Scientist: The target is a HigA2-like helix-turn-helix domain-containing protein from Aquitalea.

Target sequence: MHHSPDPCIPSLSEDIKKSLIAELKQFVSTENEAINLGITAQQRLAILQQQTSYFTIDKLVDMVLRAGKRIHCTFEPSSR

Starting minibinder: SSLAEKLVELVRIYGEAAEQAERAPSLREQRRFLENLIARLERERRNVRADSEEERRRILRFIDAGKRSARRIIRAIDRALAQ

In silico complex, binder last:
């Protein structure tokens, strides 16, 4: 069995960020989608490249909330 | 809207567990908090309700990802304690 010199205990916080980024990728597949959610080009790139260190959990949660709310508003036309 | 609301709820659960586990005074206590998280996620998995089957599957995937992560960390703790 391979045994590292210093056991590496994975971070639950980092794994949570990975899961949130995976959910966000579908909402920022185009630049226009990201702009509509207030997600900058740098943030979009970091999401697509799965750069967990670029974000805090709080920031990722805020983006997930915006994705849910903005997509509903965007897809519900107010025509008369 | 129900997908985002459920994700926020789960993230709050994960955040509380992560803070407790990271602040634990020992690996055994960290392990105990992670087992508690798994038990809670199993209850959440049984009680999932969503607006569509697609949303339900996404919520379940997020729950299962959290369970896999917690179990992976527990295995790492067990290896460290066995030294």
């Amino acid at each position: 069995m391979h045994h590292s010199p210093d056991p590496c205990i994975p971070s639950l916080s980092e794994d949570i960020k990975k899961s949130l980024i995976a959910e966000l990728k579908q909402f920022v597949s185009t630049e226009n989608e990201a702009i509509n959610l207030g997600i900058t080009a740098q943030q979009r790139l970091a999401i697509l490249q799965q750069q967990t260190s670029y974000f805090t959990i709080d920031k990722l949660v805020d983006m997930v909330l915006r994705a849910g709310k903005r997509i509903h508003c965007t897809f519900e036309p107010s025509s008369r | 809207s129900s997908l985002a609301e459920k994700l926020v709820e789960l993230v709050r659960i994960y955040g509380e567990a992560a803070e407790q586990a990271e602040r634990a005074p020992s690996l055994r206590e960290q392990r105990r908090f992670l087992e508690n998280l798994i038990a809670r996620l199993e209850r959440e998995r049984r009680n999932v309700r969503a607006d569509s089957e697609e949303e339900r599957r996404r919520i379940l995937r997020f729950i299962d990802a959290g369970k896999r992560s917690a179990r992976r960390i527990i295995r790492a703790i067990d290896r460290a304690l066995a030294q």

Colleague: Every structure and change in binding here is predicted, not measured.

Scientist: The first round is Q30→F + Q83→N. Binder Q30, in helix 2, grazes target I9, while terminal Q83 has no lasting contact. Is binding up, down or flat?

Colleague: Down, in the prediction, so the starting design stays the incumbent. The variant cannot be placed reliably on the target, which leaves the cause open.

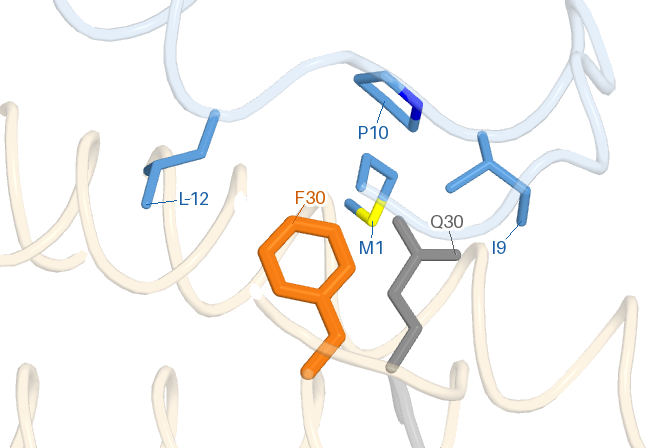
Q30→F near target I9, P10 and L12, with the old side chain gray, the new one orange and target residues blue. Each close-up shows one of several predicted models, with close polar atoms joined by dashes; the text follows the consensus of the predictions, so the two can differ.

Scientist: In binder helix 3, S69 hydrogen-bonds to target D15, and R72 salt-bridges to it while resting on target P10. Does S69→I + R72→I help or hurt?

Colleague: It hurts predicted binding badly. No trustworthy pose emerges, but isoleucine can make neither bond, so the aspartate probably loses its polar partners.

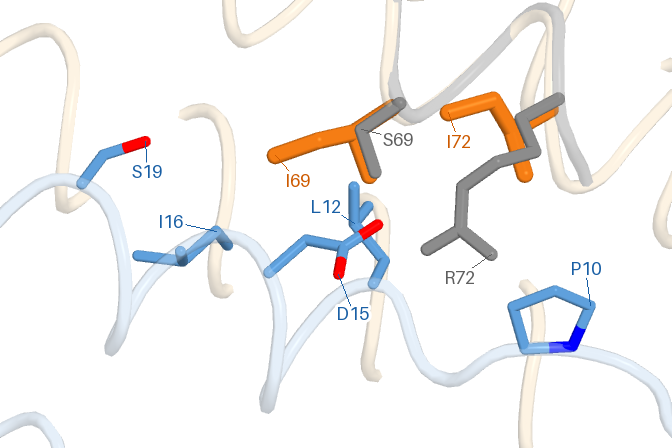
S69→I + R72→I, overlaid on the earlier pose, near target P10, D15 and S19.

Scientist: Binder Q30 grazes target I9, and I73 in helix 3 lies against target P10 and L12. Does Q30→E + I73→M hurt binding, or not?

Colleague: Yes, a large loss is predicted, with no dependable pose. Methionine may fit less well than branched isoleucine, but the new charge could also matter.

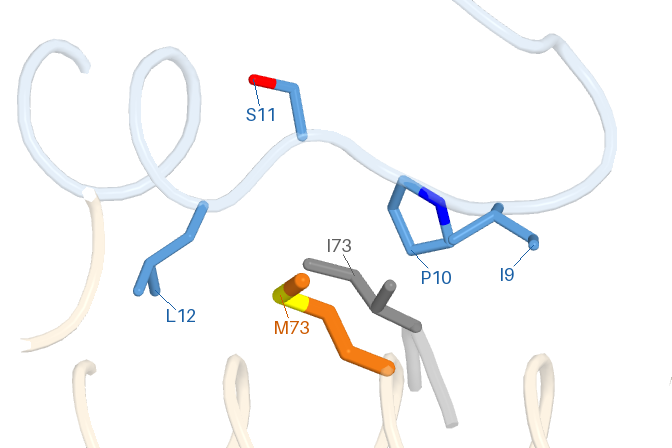
I73→M near target I9, P10 and L12.

Scientist: How does R72→F + Q83→G alter recognition? Binder R72 contacts target P10 and D15, while Q83 has no steady partner.

Colleague: Predicted recognition worsens. The pose is uncertain, though phenylalanine's inability to form the salt bridge is a plausible reason.

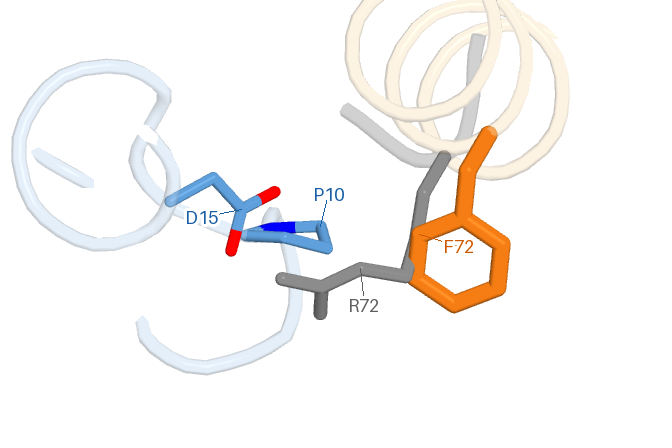
R72→F beside target P10 and D15.

Scientist: In binder helix 1, Y14 rests on target I16 and A17 just reaches target L12. What is the verdict on Y14→Q + A17→V?

Colleague: Very favourable: predicted binding rises sharply, and this becomes the incumbent. Q14 still meets target I16, and V17 now sits against target L12, as binder L37 eases off it. Binder V11 gains target I16, and binder F62 gains target E23. Valine may cover the leucine better while the smaller glutamine lets the helix settle, but their effects cannot be separated.

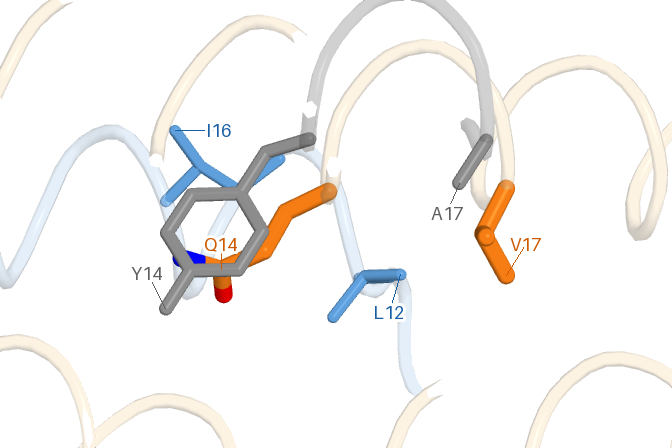
Y14→Q + A17→V beside target L12 and I16.

Scientist: Suppose R68→A + A76→K is introduced into helix 3. Binder R68 has no steady contact, and A76 lies against target P10. What happens?

Colleague: Binding is expected to weaken greatly. A68 has no partner either, and K76 only brushes target C8. A long, charged side chain probably suits this nonpolar loop poorly.

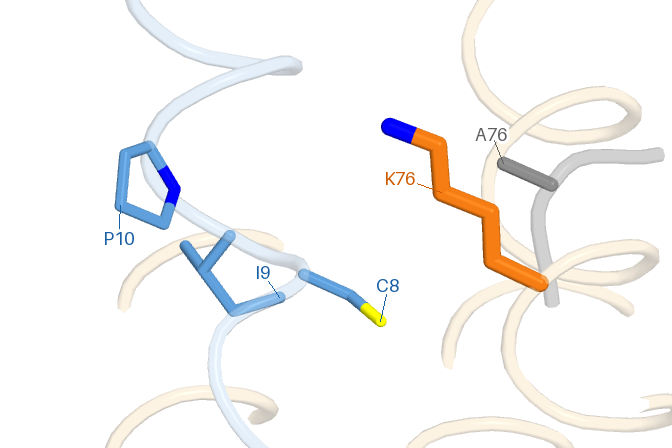
A76→K near target C8, I9 and P10.

Scientist: In helix 1, binder L7 leans on target E23, and V11 on target I16 and L20. With L7→I + V11→A, is binding up, down or flat?

Colleague: Up, by prediction, and both mutations join the incumbent. I7 only skims target L20, E23 and V64, while A11 keeps target L20. Binder V8 gains target V64, and binder A18 gains target S13. Less bulk may let the helix lie closer along its length.

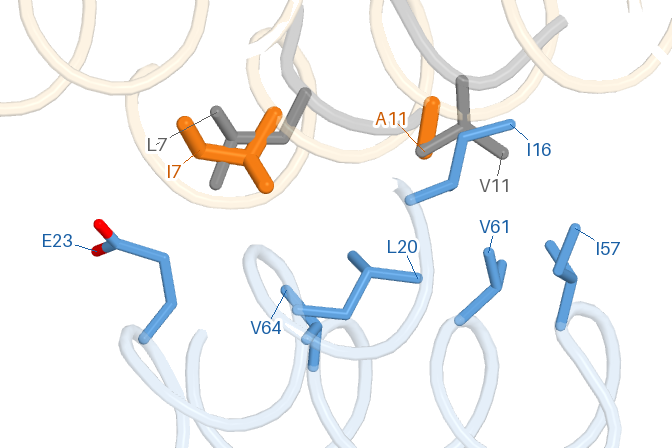
L7→I + V11→A among target I16, L20, E23, V61 and V64.

Scientist: Binder I7 makes only those light contacts, and Q14 rests on target I16. Does I7→L + Q14→T help or hurt?

Colleague: It hurts modelled binding. L7 regains target E23, and T14 meets target L12 and I16, so the contacts do not explain the drop.

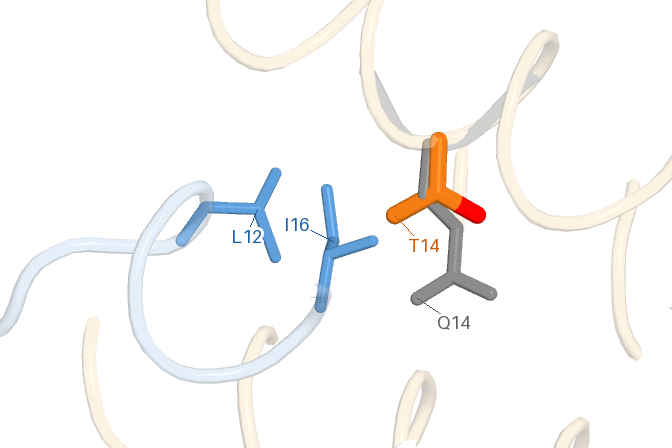
Q14→T beside target L12 and I16.

Scientist: Binder A11 sits against target L20, and R58 in helix 3 salt-bridges to target E23. Does A11→L + R58→Y cost any binding, or not?

Colleague: Yes, a great deal in the prediction. L11 still meets target L20, Y58 touches target E23 without pairing charges, and binder A4 loses target V64. Crowding, the missing salt bridge or both could be responsible.

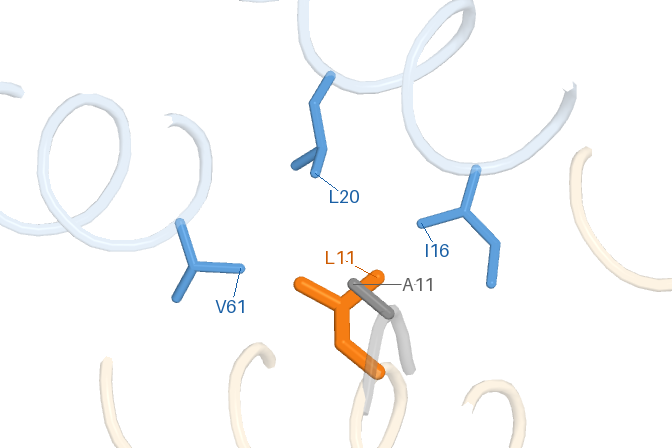
A11→L near target I16, L20 and V61.

Scientist: How does G15→P + F62→D alter recognition? Binder G15 skims target I16 and I57, and F62 covers target S19 and L20.

Colleague: Computed recognition is far worse, with no reliable pose. Proline may distort helix 1, and aspartate in helix 3 would bring charge to a largely nonpolar contact.

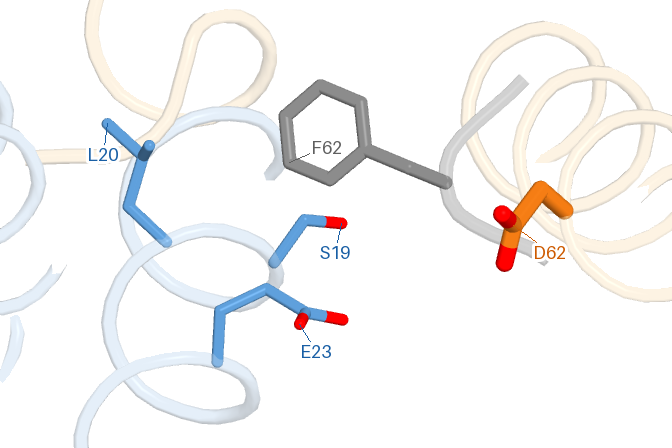
F62→D, overlaid on the earlier pose, near target S19, L20 and E23.

Scientist: What is the verdict on A11→F + Q83→T? Binder A11 touches target L20, and Q83 still has no partner.

Colleague: Very unfavourable: predicted binding falls steeply. T83 stays unengaged. F11 reaches target I16, S19 and L20, but binder F62 loses the latter two, and binder A4 loses target V64. The new ring seems to displace existing packing.

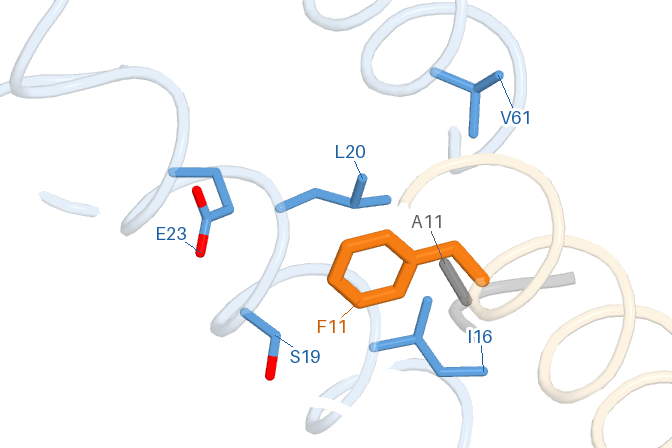
A11→F among target I16, S19 and L20.

Scientist: Suppose Q30→E + I73→A goes in, where binder Q30 grazes target I9 and I73 covers target P10 and L12. What happens?

Colleague: Much weaker binding is expected. E30 brushes target H3 and I9, A73 only skims target I9 and P10, and binder V17 loses target L12. Alanine probably leaves this patch underfilled, though Q30→E accompanies both replacements of I73 and may share the blame.

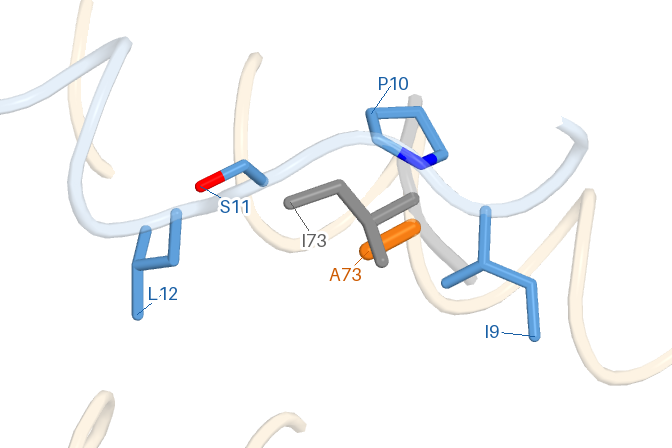
I73→A near target I9, P10 and L12.

Scientist: Binder A11 meets target L20, while binder Q20, further along helix 1, has no steady contact. Is A11→V + Q20→E up, down or flat?

Colleague: Down, as modelled. E20 finds no partner. V11 touches target I16, L20 and V61, and binder I7 gains target E23, but binder V8 and A18 lose target V64 and S13 respectively. Those contacts arrived with alanine, suggesting that even valine props the helix away.

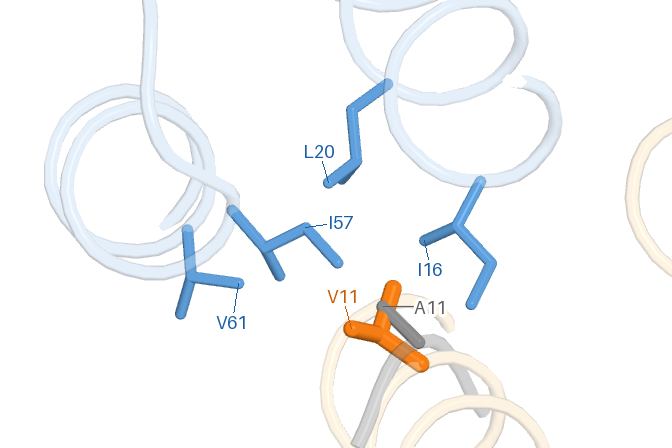
A11→V among target I16, L20, I57 and V61.

Scientist: Binder A76 now rests on target I9, which Q30 also grazes. Does Q30→V + A76→M help or hurt?

Colleague: It hurts predicted binding severely. V30 has no lasting contact, and M76 settles on target P10, which binder R72 loses. As with lysine, a long side chain may not fit here.

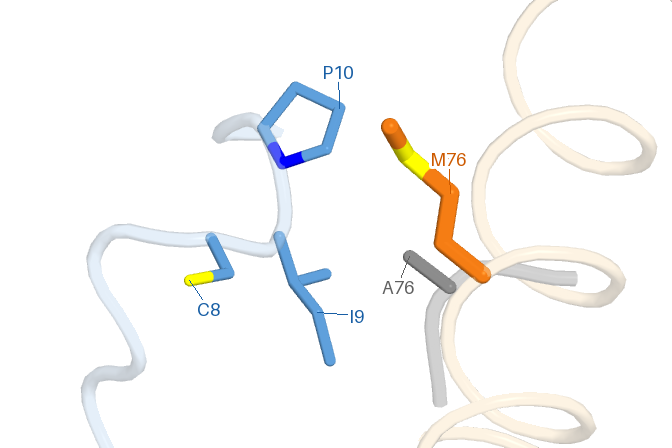
A76→M near target C8, I9 and P10.

Scientist: The binder's terminal S1 skims target G68 and H72, and L37 in helix 2 brushes target L12. Does S1→L + L37→G hurt, or not?

Colleague: Yes, computed binding falls. Neither new residue holds a target contact. Little is lost directly, so glycine may instead be destabilising helix 2.

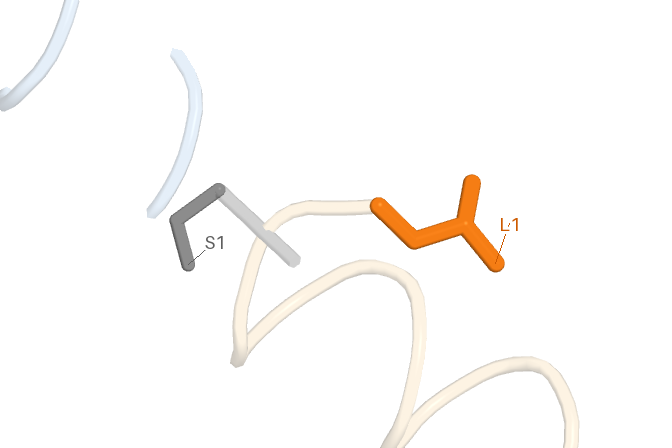
S1→L, with the old binder overlaid on the new pose and no target residue near enough to draw.

Scientist: How does A4→Y + A18→F alter recognition? In helix 1, binder A4 sits against target V64, and A18 against target L12 and S13.

Colleague: Predicted recognition worsens greatly. Y4 hydrogen-bonds to target Q26 and touches target F27, V64 and G68, while F18 keeps alanine's partners. The contacts do not account for the loss, though bulk may again be the trouble.

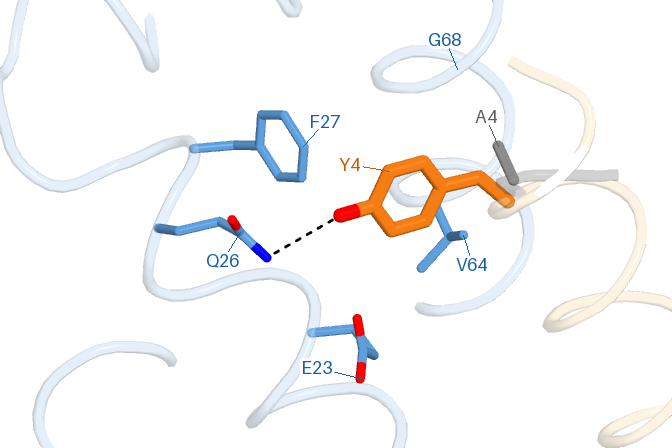
A4→Y near target Q26, F27, V64 and G68.

Scientist: Which design is best overall?

Colleague: The incumbent carrying L7→I + V11→A + Y14→Q + A17→V. It is predicted to bind far better than the start, with a confidently modelled interface.

Its sequence: SSLAEKIVELARIQGEVAEQAERAPSLREQRRFLENLIARLERERRNVRADSEEERRRILRFIDAGKRSARRIIRAIDRALAQ

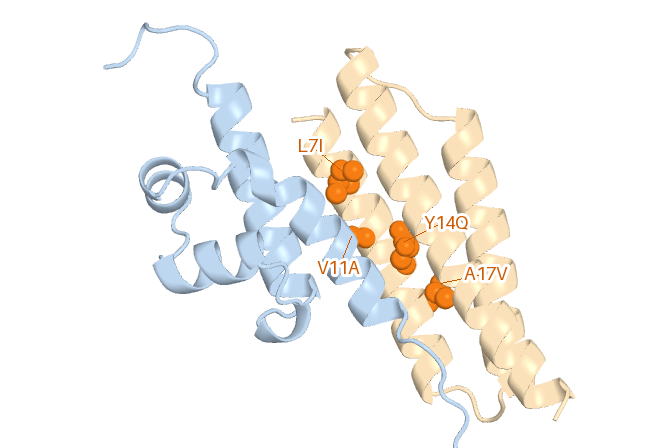
The final complex, with the target pale blue, the binder pale orange and side chains that differ from the start as orange spheres.

Scientist: What does this target want from a binder?

Colleague: The predictions favour compact, mostly nonpolar side chains along binder helix 1. A4 and V8 cover the target's V61, V64 and L65 patch, A11 meets target L20, and V17 and A18 share target L12. Polar Q14 is accommodated against target I16.

On binder helix 3, they favour matched chemistry: R58 and R61 pair with acidic target E23, and S69 and R72 bond to target D15. Aromatic F62 covers target S19 and L20, while nonpolar I73, A76 and I77 hold the target's I9, P10 and L12 stretch.

Because mutations come in pairs, lessons about single positions are inferences. Still, the predictions argue against enlarging the binder's alanines at 4, 11, 18 and 76, replacing I73, putting charge at 62, removing the partners of the target's acids, or placing proline or glycine within helices. They favour a close fit along both contacting helices over extra contacts from one large side chain.